# Designing a minibinder against a RimJ/RimL N-acetyltransferase

The target is a protein N-acetyltransferase of the RimJ/RimL family, from Clostridia.

Target sequence: MRTQGQLKIETERLLLMPMTYKFVSRMLEDDIRAYDEFAIKPNTEWPNVDIKEIMPILKEKLSNTAAPDGFLAWVFIDKANGCIIGDGGFKDKPNSSGQIDLGYGTIYSKRRQGYTFEAVQALVKWAFSQKNVKEITADCLINNDASYNLLIKLGMIEIKRDNEFIYFSLKTSE

Starting binder sequence: MTDEEFLESLEGMSASELFEVRSRLRRELAELEAEAAAAGDDDDDNRRRRAEVERRLLWVARSLIDRPGGQAAYQ

Co-folded model of the target and the binder:
Amino acid sequence: MRTQGQLKIETERLLLMPMTYKFVSRMLEDDIRAYDEFAIKPNTEWPNVDIKEIMPILKEKLSNTAAPDGFLAWVFIDKANGCIIGDGGFKDKPNSSGQIDLGYGTIYSKRRQGYTFEAVQALVKWAFSQKNVKEITADCLINNDASYNLLIKLGMIEIKRDNEFIYFSLKTSE
Amino acid sequence: MTDEEFLESLEGMSASELFEVRSRLRRELAELEAEAAAAGDDDDDNRRRRAEVERRLLWVARSLIDRPGGQAAYQ
């Protein structure tokens, strides 16, 4: 099985694939051939301004590796219609304490249908199967009830909060 | 304000302050893009200012990502 340089995760309704240097570079150039890499169709809701603004950072980090290792951003593809319905993933490889930071987003028209949880649950399972991952952290804005509820549903534990954020942790069961 | 002064101004900002700067820059970029579309022919000043605002938005995004957690910049 040849899986290390070509990562993907399949769920009931979704296909998750890491963003590549080529994909991000083409997205930054407004090159519609970007979508051909995943054999998918563009839609009007993705990418949103949030993911667009971090794409240069993703390009920089991806240029320093031979291939995506799964510890950056992934696209969430709806198998039924071949469109990207969200993105998510991690800030970077595990640090010296084995921590990685989780982030995600779903297009407005697909929210509250369980797609985000389905994708993120699969990412969390994948991450804990990887070498040196001991803890997944996340945060949400203090008033972001949707993210709060999703993180609790994932089994994450609130570890602290300040005036702006609630901070969560999930440690490997082992 | 120079790019160096702008970058230095981000040091020590809270997430709320960074969000406010991001919102202001996003509005300015949208206005510049609308001006360019209406004119049909970009002038050098508009192009230069759009590039400047895009650079500053990137620095704000990086500052948000570098905070503990960092999910706010991603979402």

All structures and outcomes here come from computation, and none has been measured in an experiment.

## Contacts along helices 2, 3 and 4

The first variant applies S14N and Y74D to the starting binder, which serves as the reference. Binder Ser14 grazes target Glu164, and Tyr74 rests against target Ile54 and Tyr104. The variant scores below the reference. Asn14 remains peripheral, while Asp74 trades the ring's packing for a salt bridge with target Arg111. The lost packing is the likelier cause, though neither edit is tested alone.

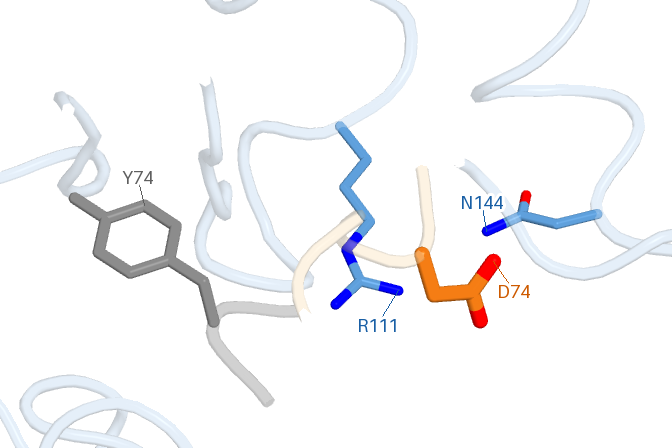
Y74D near target Arg111 and Asn144, with the old binder overlaid on the new pose: old side chain gray, new one orange, target residues blue. The close-ups each come from a single predicted structure, whose polar contacts are dashed; the description keeps to bonds found in a majority of the models.

Next come R62E and P68F. Binder Arg62 lies against target Ile57 and pairs with target Glu60, while Pro68 hardly reaches target Asp139 and Tyr167. This variant is predicted to bind better and becomes the reference. Glu62 keeps the Ile57 contact despite the like charge nearby, and Phe68 meets target Phe165. Binder Gly70 and Gln71 gain hydrogen bonds to target Asp101 and the Tyr104 backbone, respectively. The new aromatic contact plausibly outweighs any repulsion.

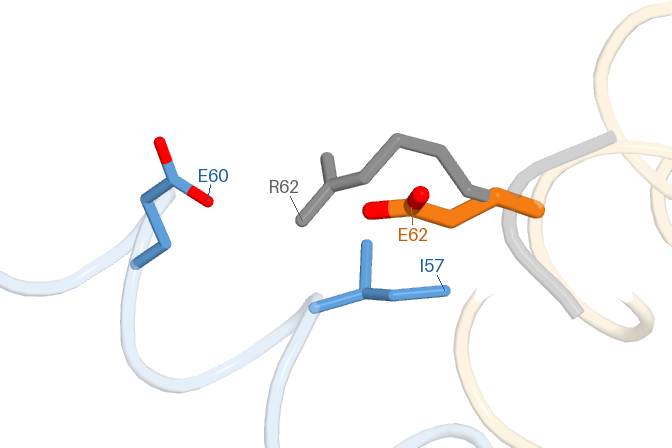
R62E beside target Ile57 and Glu60.

S14V and A15I alter the start of helix 2. Binder Ser14 is marginal, but Ala15 touches target Phe165 and hydrogen-bonds through its backbone to target Glu164. The pair is predicted to be very damaging. No reliable pose emerges, so crowding by the branched isoleucine is only a guess.

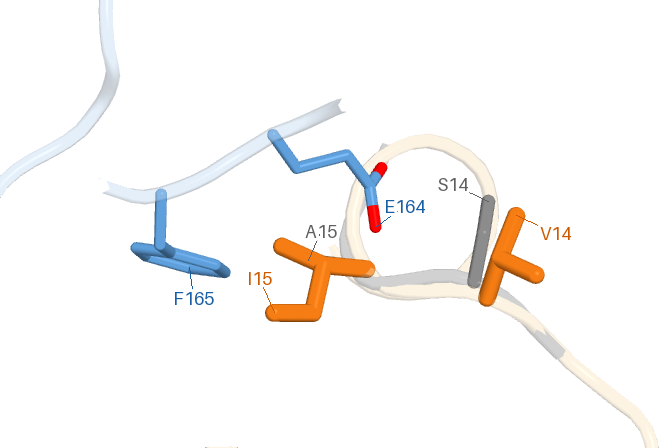
A15I and S14V overlaid on the reference pose, with target Glu164 and Phe165.

R26E is paired with E62N. Binder Arg26 contacts target Val49 and forms salt bridges with target Asp50 and Glu53, while Glu62 touches target Ile57. The variant scores far below the reference and cannot be placed with confidence. Reversing a charge that faces two carboxylates is the most likely problem.

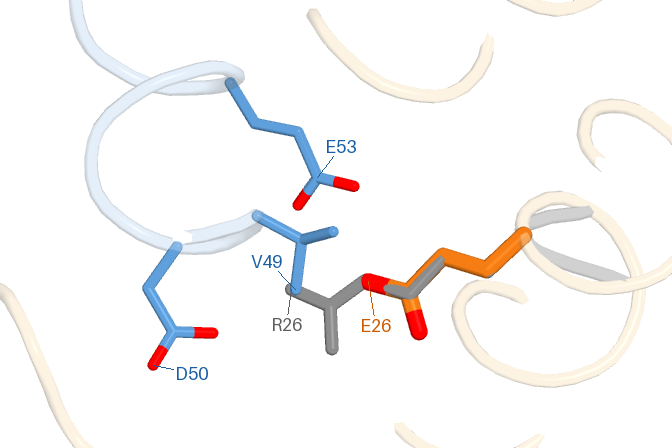
R26E overlaid on the reference pose, with target Val49, Asp50 and Glu53.

E62R alone restores arginine where binder Glu62 sits by target Ile57 and Glu60. The edit is predicted to be tolerated, with essentially no change, and the reference keeps Glu62. The salt bridge to Glu60 returns but apparently adds little, perhaps because water competes for it. Since this variant differs from the start only by P68F, the earlier gain points to Phe68.

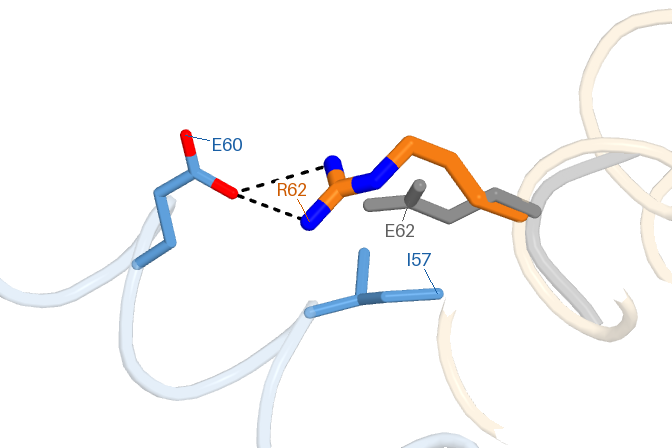
E62R beside target Ile57 and Glu60.

## Helix 4 and the surrounding rim

S16N and Q71V change two polar contacts. Binder Ser16 hydrogen-bonds to target Glu164 through both backbone and side chain. Gln71 lies along target Gly103, Tyr104 and Asp139, bonding to the Tyr104 backbone. Together the edits are expected to hurt badly. Asn16 keeps both bonds, but Val71 packs only against target Asp139 and Cys140, and binder Ala73 and Tyr74 lose target Ile54. Valine may be too short to reach the strand carrying Gly103 and Tyr104.

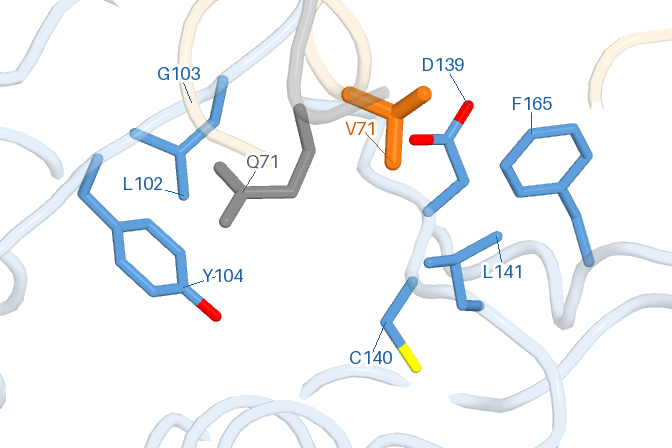
Q71V among target Leu102, Gly103, Tyr104, Asp139 and Cys140.

The next variant combines R22T with Y74D. Binder Arg22 only brushes target Asp50 and Glu53, whereas Tyr74 now contacts target Ile54, Asp87, Tyr104 and Gly105 and hydrogen-bonds to Asp87. Predicted binding is much worse, with no dependable pose. Both variants containing Asp74 fare poorly, suggesting that a short acid cannot replace the ring, although removing positive charge at 22 may contribute.

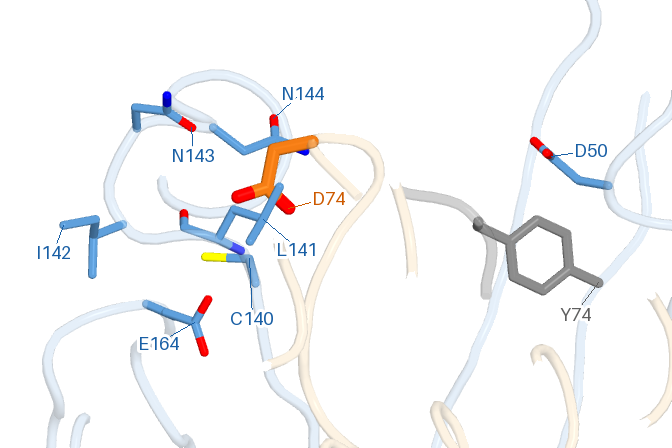
Y74D overlaid on the reference pose, with target Asp50, Cys140 through Asn144, and Glu164.

E62N returns alongside D66V. Binder Glu62 leans on target Ile57, and Asp66 just reaches target Lys91. This pair scores below the reference. Asn62 retains its packing and Val66 stays marginal, so the contacts do not explain the decline.

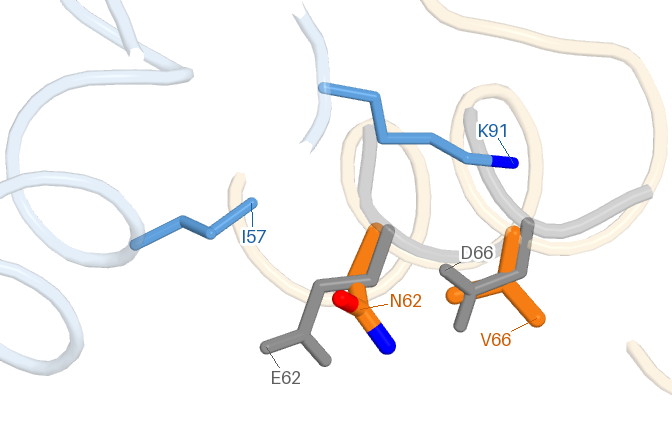
E62N and D66V near target Ile57 and Lys91.

A72K lengthens binder Ala72, which sits against target Phe165. The edit is predicted to be strongly damaging. Lys72 still touches Phe165 and adds a salt bridge to target Asp139, but binder Phe68 loses Phe165, Ala15 loses its bond to target Glu164, and Ala73 leaves target Ile54. A long side chain here seems to displace its neighbors at a cost the salt bridge cannot repay.

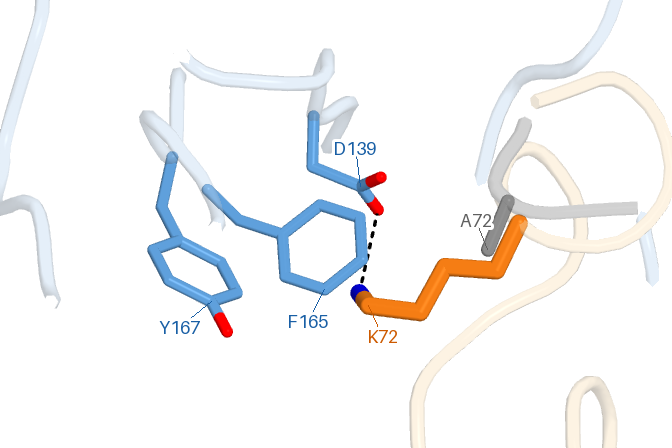
A72K beside target Asp139, Phe165 and Tyr167.

## The target's Glu164 and Lys91 loops

S16L and D66E replace binder Ser16, which bonds to target Glu164, and Asp66, at the fringe of target Lys91. The combination is expected to hurt. Glu66 remains peripheral, and Leu16 keeps only the backbone bond. Binder Ser14 and Gln75 gain bonds to target Glu164 and Leu141, respectively, without compensating. Leucine may be a poor neighbor for the carboxylate.

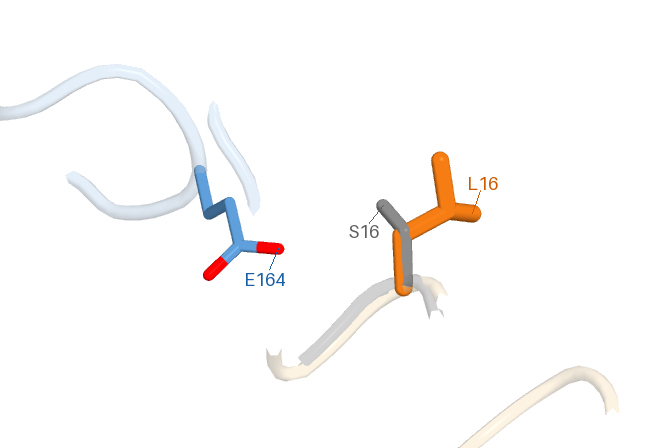
S16L beside target Glu164.

A15S comes with E62L. Binder Ala15 adjoins target Glu164 and Phe165, and Glu62 touches target Ile57. The variant scores far below the reference. Ser15 adds a hydrogen bond to Glu164 and Leu62 retains Ile57, while binder Phe19 gains target Phe165 and Ala73 loses target Ile54. These modest shifts leave so large a drop unexplained.

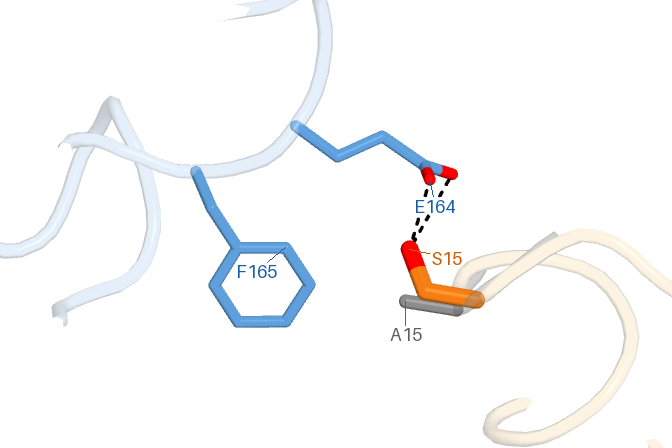
A15S beside target Glu164 and Phe165.

S16Y and L58Q act on separate patches: binder Ser16 at target Glu164, and Leu58 against target Pro56 and Ile57. The variant is predicted to bind far worse, and its placement is uncertain. Either a bulky ring at the loop or a polar amide on the nonpolar patch could be responsible.

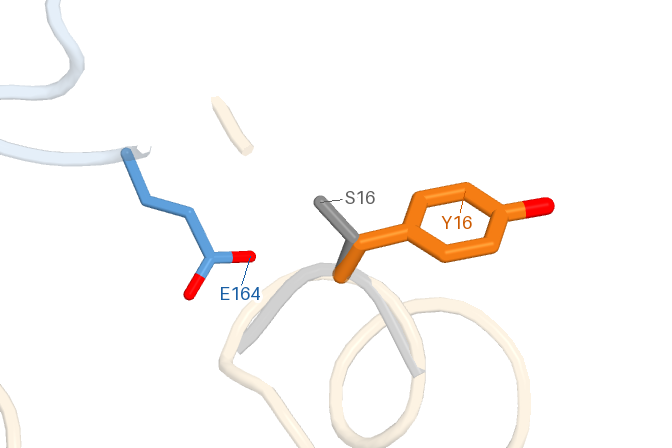
S16Y overlaid on the reference pose, with target Glu164.

R26E is now combined with I65V. Binder Arg26 pairs with target Asp50 and Glu53, while Ile65 meets target Lys91 through packing and a backbone hydrogen bond. The edits are predicted to be severely damaging, leaving no trustworthy pose. Both Glu26 variants behave this way, which fits repulsion by the acidic patch, though each carries a second edit.

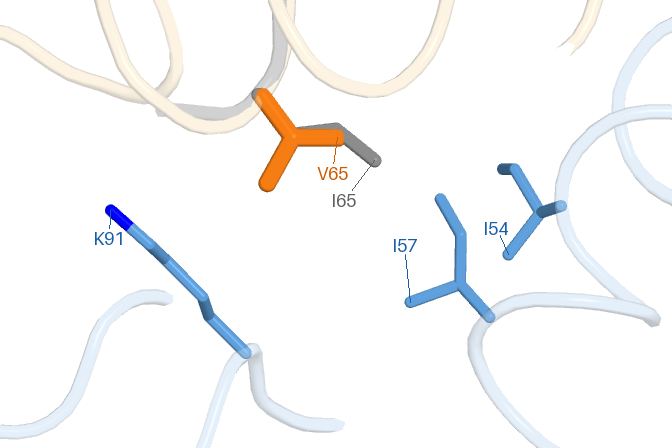
I65V overlaid on the reference pose, with target Ile54, Ile57 and Lys91.

## Helix 4 against the target's strands

Y74P replaces the binder ring that contacts target Ile54, Asp87, Tyr104 and Gly105. This single edit scores far below the reference and yields no convincing pose. Proline removes the ring and hydroxyl and may also distort the helix, so lost contacts and backbone strain are both plausible.

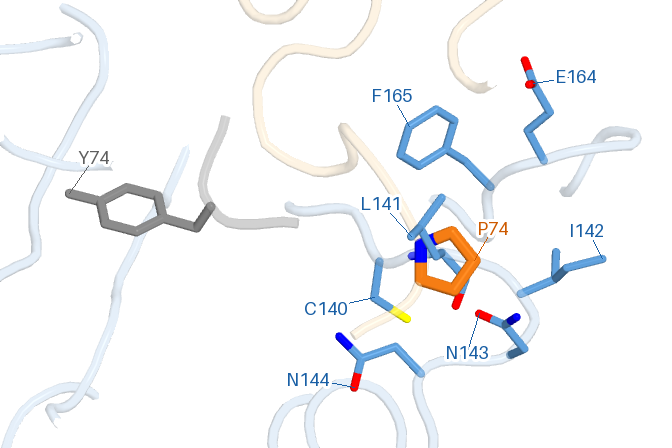
Y74P overlaid on the reference pose, with target Cys140 through Asn144, Glu164 and Phe165.

A72H and Q75T follow. Binder Ala72 touches target Phe165, and Gln75 rests on target Leu141 while bonding to target Asn144. The pair is expected to hurt greatly. His72 gains a bond to target Asp139, and Thr75 swaps its old contacts for a backbone bond to target Asp50. Binder Phe19 shifts from target Leu141 to Phe165, Tyr74 loses target Gly105, and Phe68 again loses Phe165. The resemblance to A72K suggests crowding at 72, though Thr75 may share the blame.

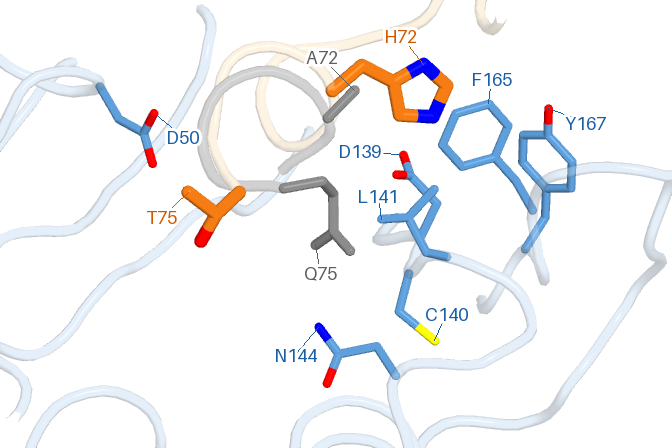
Q75T and A72H with target Asp50, Asp139, Leu141, Asn144 and Phe165.

I65V is paired with Q71E. Binder Ile65 contacts target Lys91, and Gln71 lies along target Gly103, Tyr104 and Asp139. Binding is predicted to be much worse. Val65 preserves its contacts, but Glu71 hardly engages its neighbors, and binder Tyr74 loses its bond to target Asp87. A negative charge near Asp139 probably unsettles helix 4.

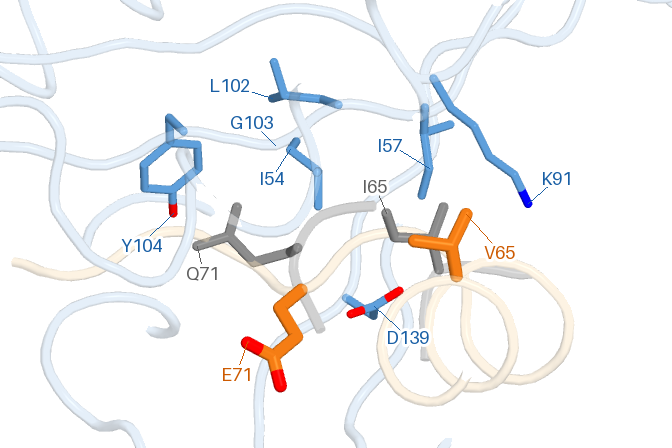
Q71E and I65V with target Lys91, Gly103, Tyr104 and Asp139.

S16Q and Q71L revisit binder Ser16, bonded to target Glu164, and Gln71, bonded to the target Tyr104 backbone. The variant scores above the reference and replaces it. Gln16 keeps only its backbone bond. Leu71 fits against target Gly103, Tyr104 and Cys140 and makes a backbone-to-backbone hydrogen bond with target Leu102. Binder Tyr74 gains target Asp50, and Gln75 gains target Asp139 and Cys140. Leucine plausibly offers the reach valine lacks without glutamate's charge, but its effect cannot be separated from that of Gln16.

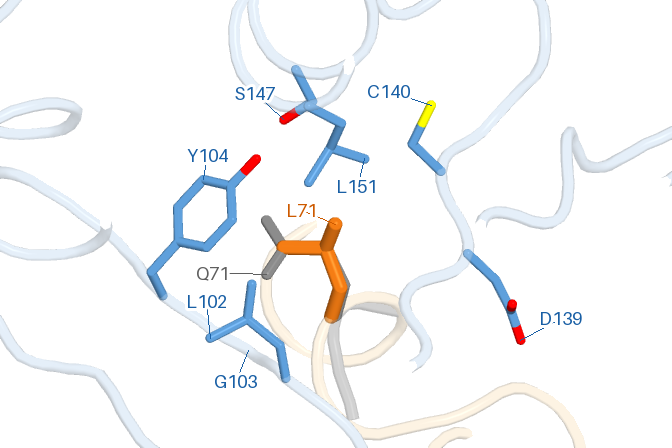
Q71L among target Leu102, Gly103, Tyr104, Asp139 and Cys140.

G70F adds a side chain to binder Gly70, whose backbone bonds to target Asp101. The edit is predicted to be advantageous and joins the reference. Phe70 keeps that bond and nestles against target Ile54, Gly89, Phe90, Lys91, Asp101, Leu102 and Gly103, while binder Tyr74 lets go of target Asp50. The ring appears to fill a vacant hollow, where the target's glycines leave room above the backbone.

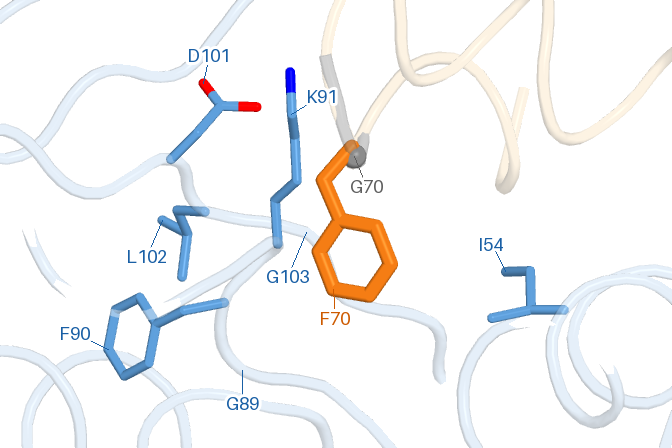
G70F among target Ile54, Gly89 through Lys91, and Asp101 through Gly103.

## The whole interface

The best design carries S16Q, R62E, P68F, G70F and Q71L. It scores far above the start, and its interface is predicted with confidence.

Final binder sequence: MTDEEFLESLEGMSAQELFEVRSRLRRELAELEAEAAAAGDDDDDNRRRRAEVERRLLWVAESLIDRFGFLAAYQ

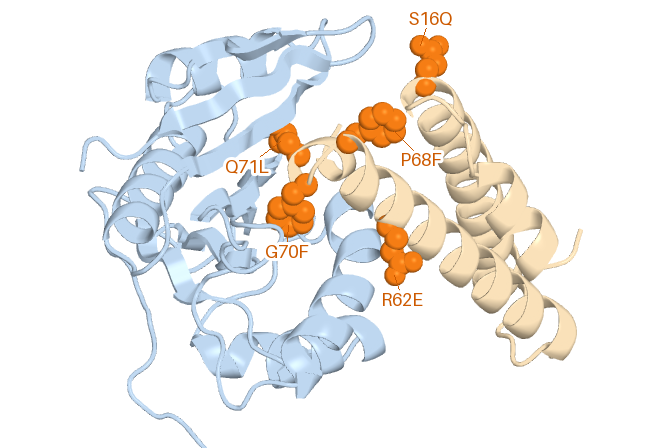
The final complex, with the target pale blue, the binder pale orange and side chains that differ from the start as orange spheres.

The predictions favor close, largely nonpolar packing in and around binder helix 4. The clearest support is for Phe70 over target Gly89 and Gly103, and Phe68 against target Phe165. They also favor keeping Tyr74 against target Ile54, Asp87 and Tyr104, and a small alanine at 72. Paired edits suggest an uncharged side chain with leucine's reach at 71.

Around this core, the evidence comes mostly from paired edits. It supports keeping positive Arg26 opposite target Asp50 and Glu53, nonpolar Leu58 on target Pro56 and Ile57, and small Ala15 where the backbone of binder residues 15 and 16 meets target Glu164. Binder position 62 accepts arginine or glutamate about equally.

The predictions disfavor acids at binder positions 26, 71 and 74, valine at 71, proline at 74 and bulk at 72. They give little reason to add a salt bridge or hydrogen bond that disturbs the packing around it.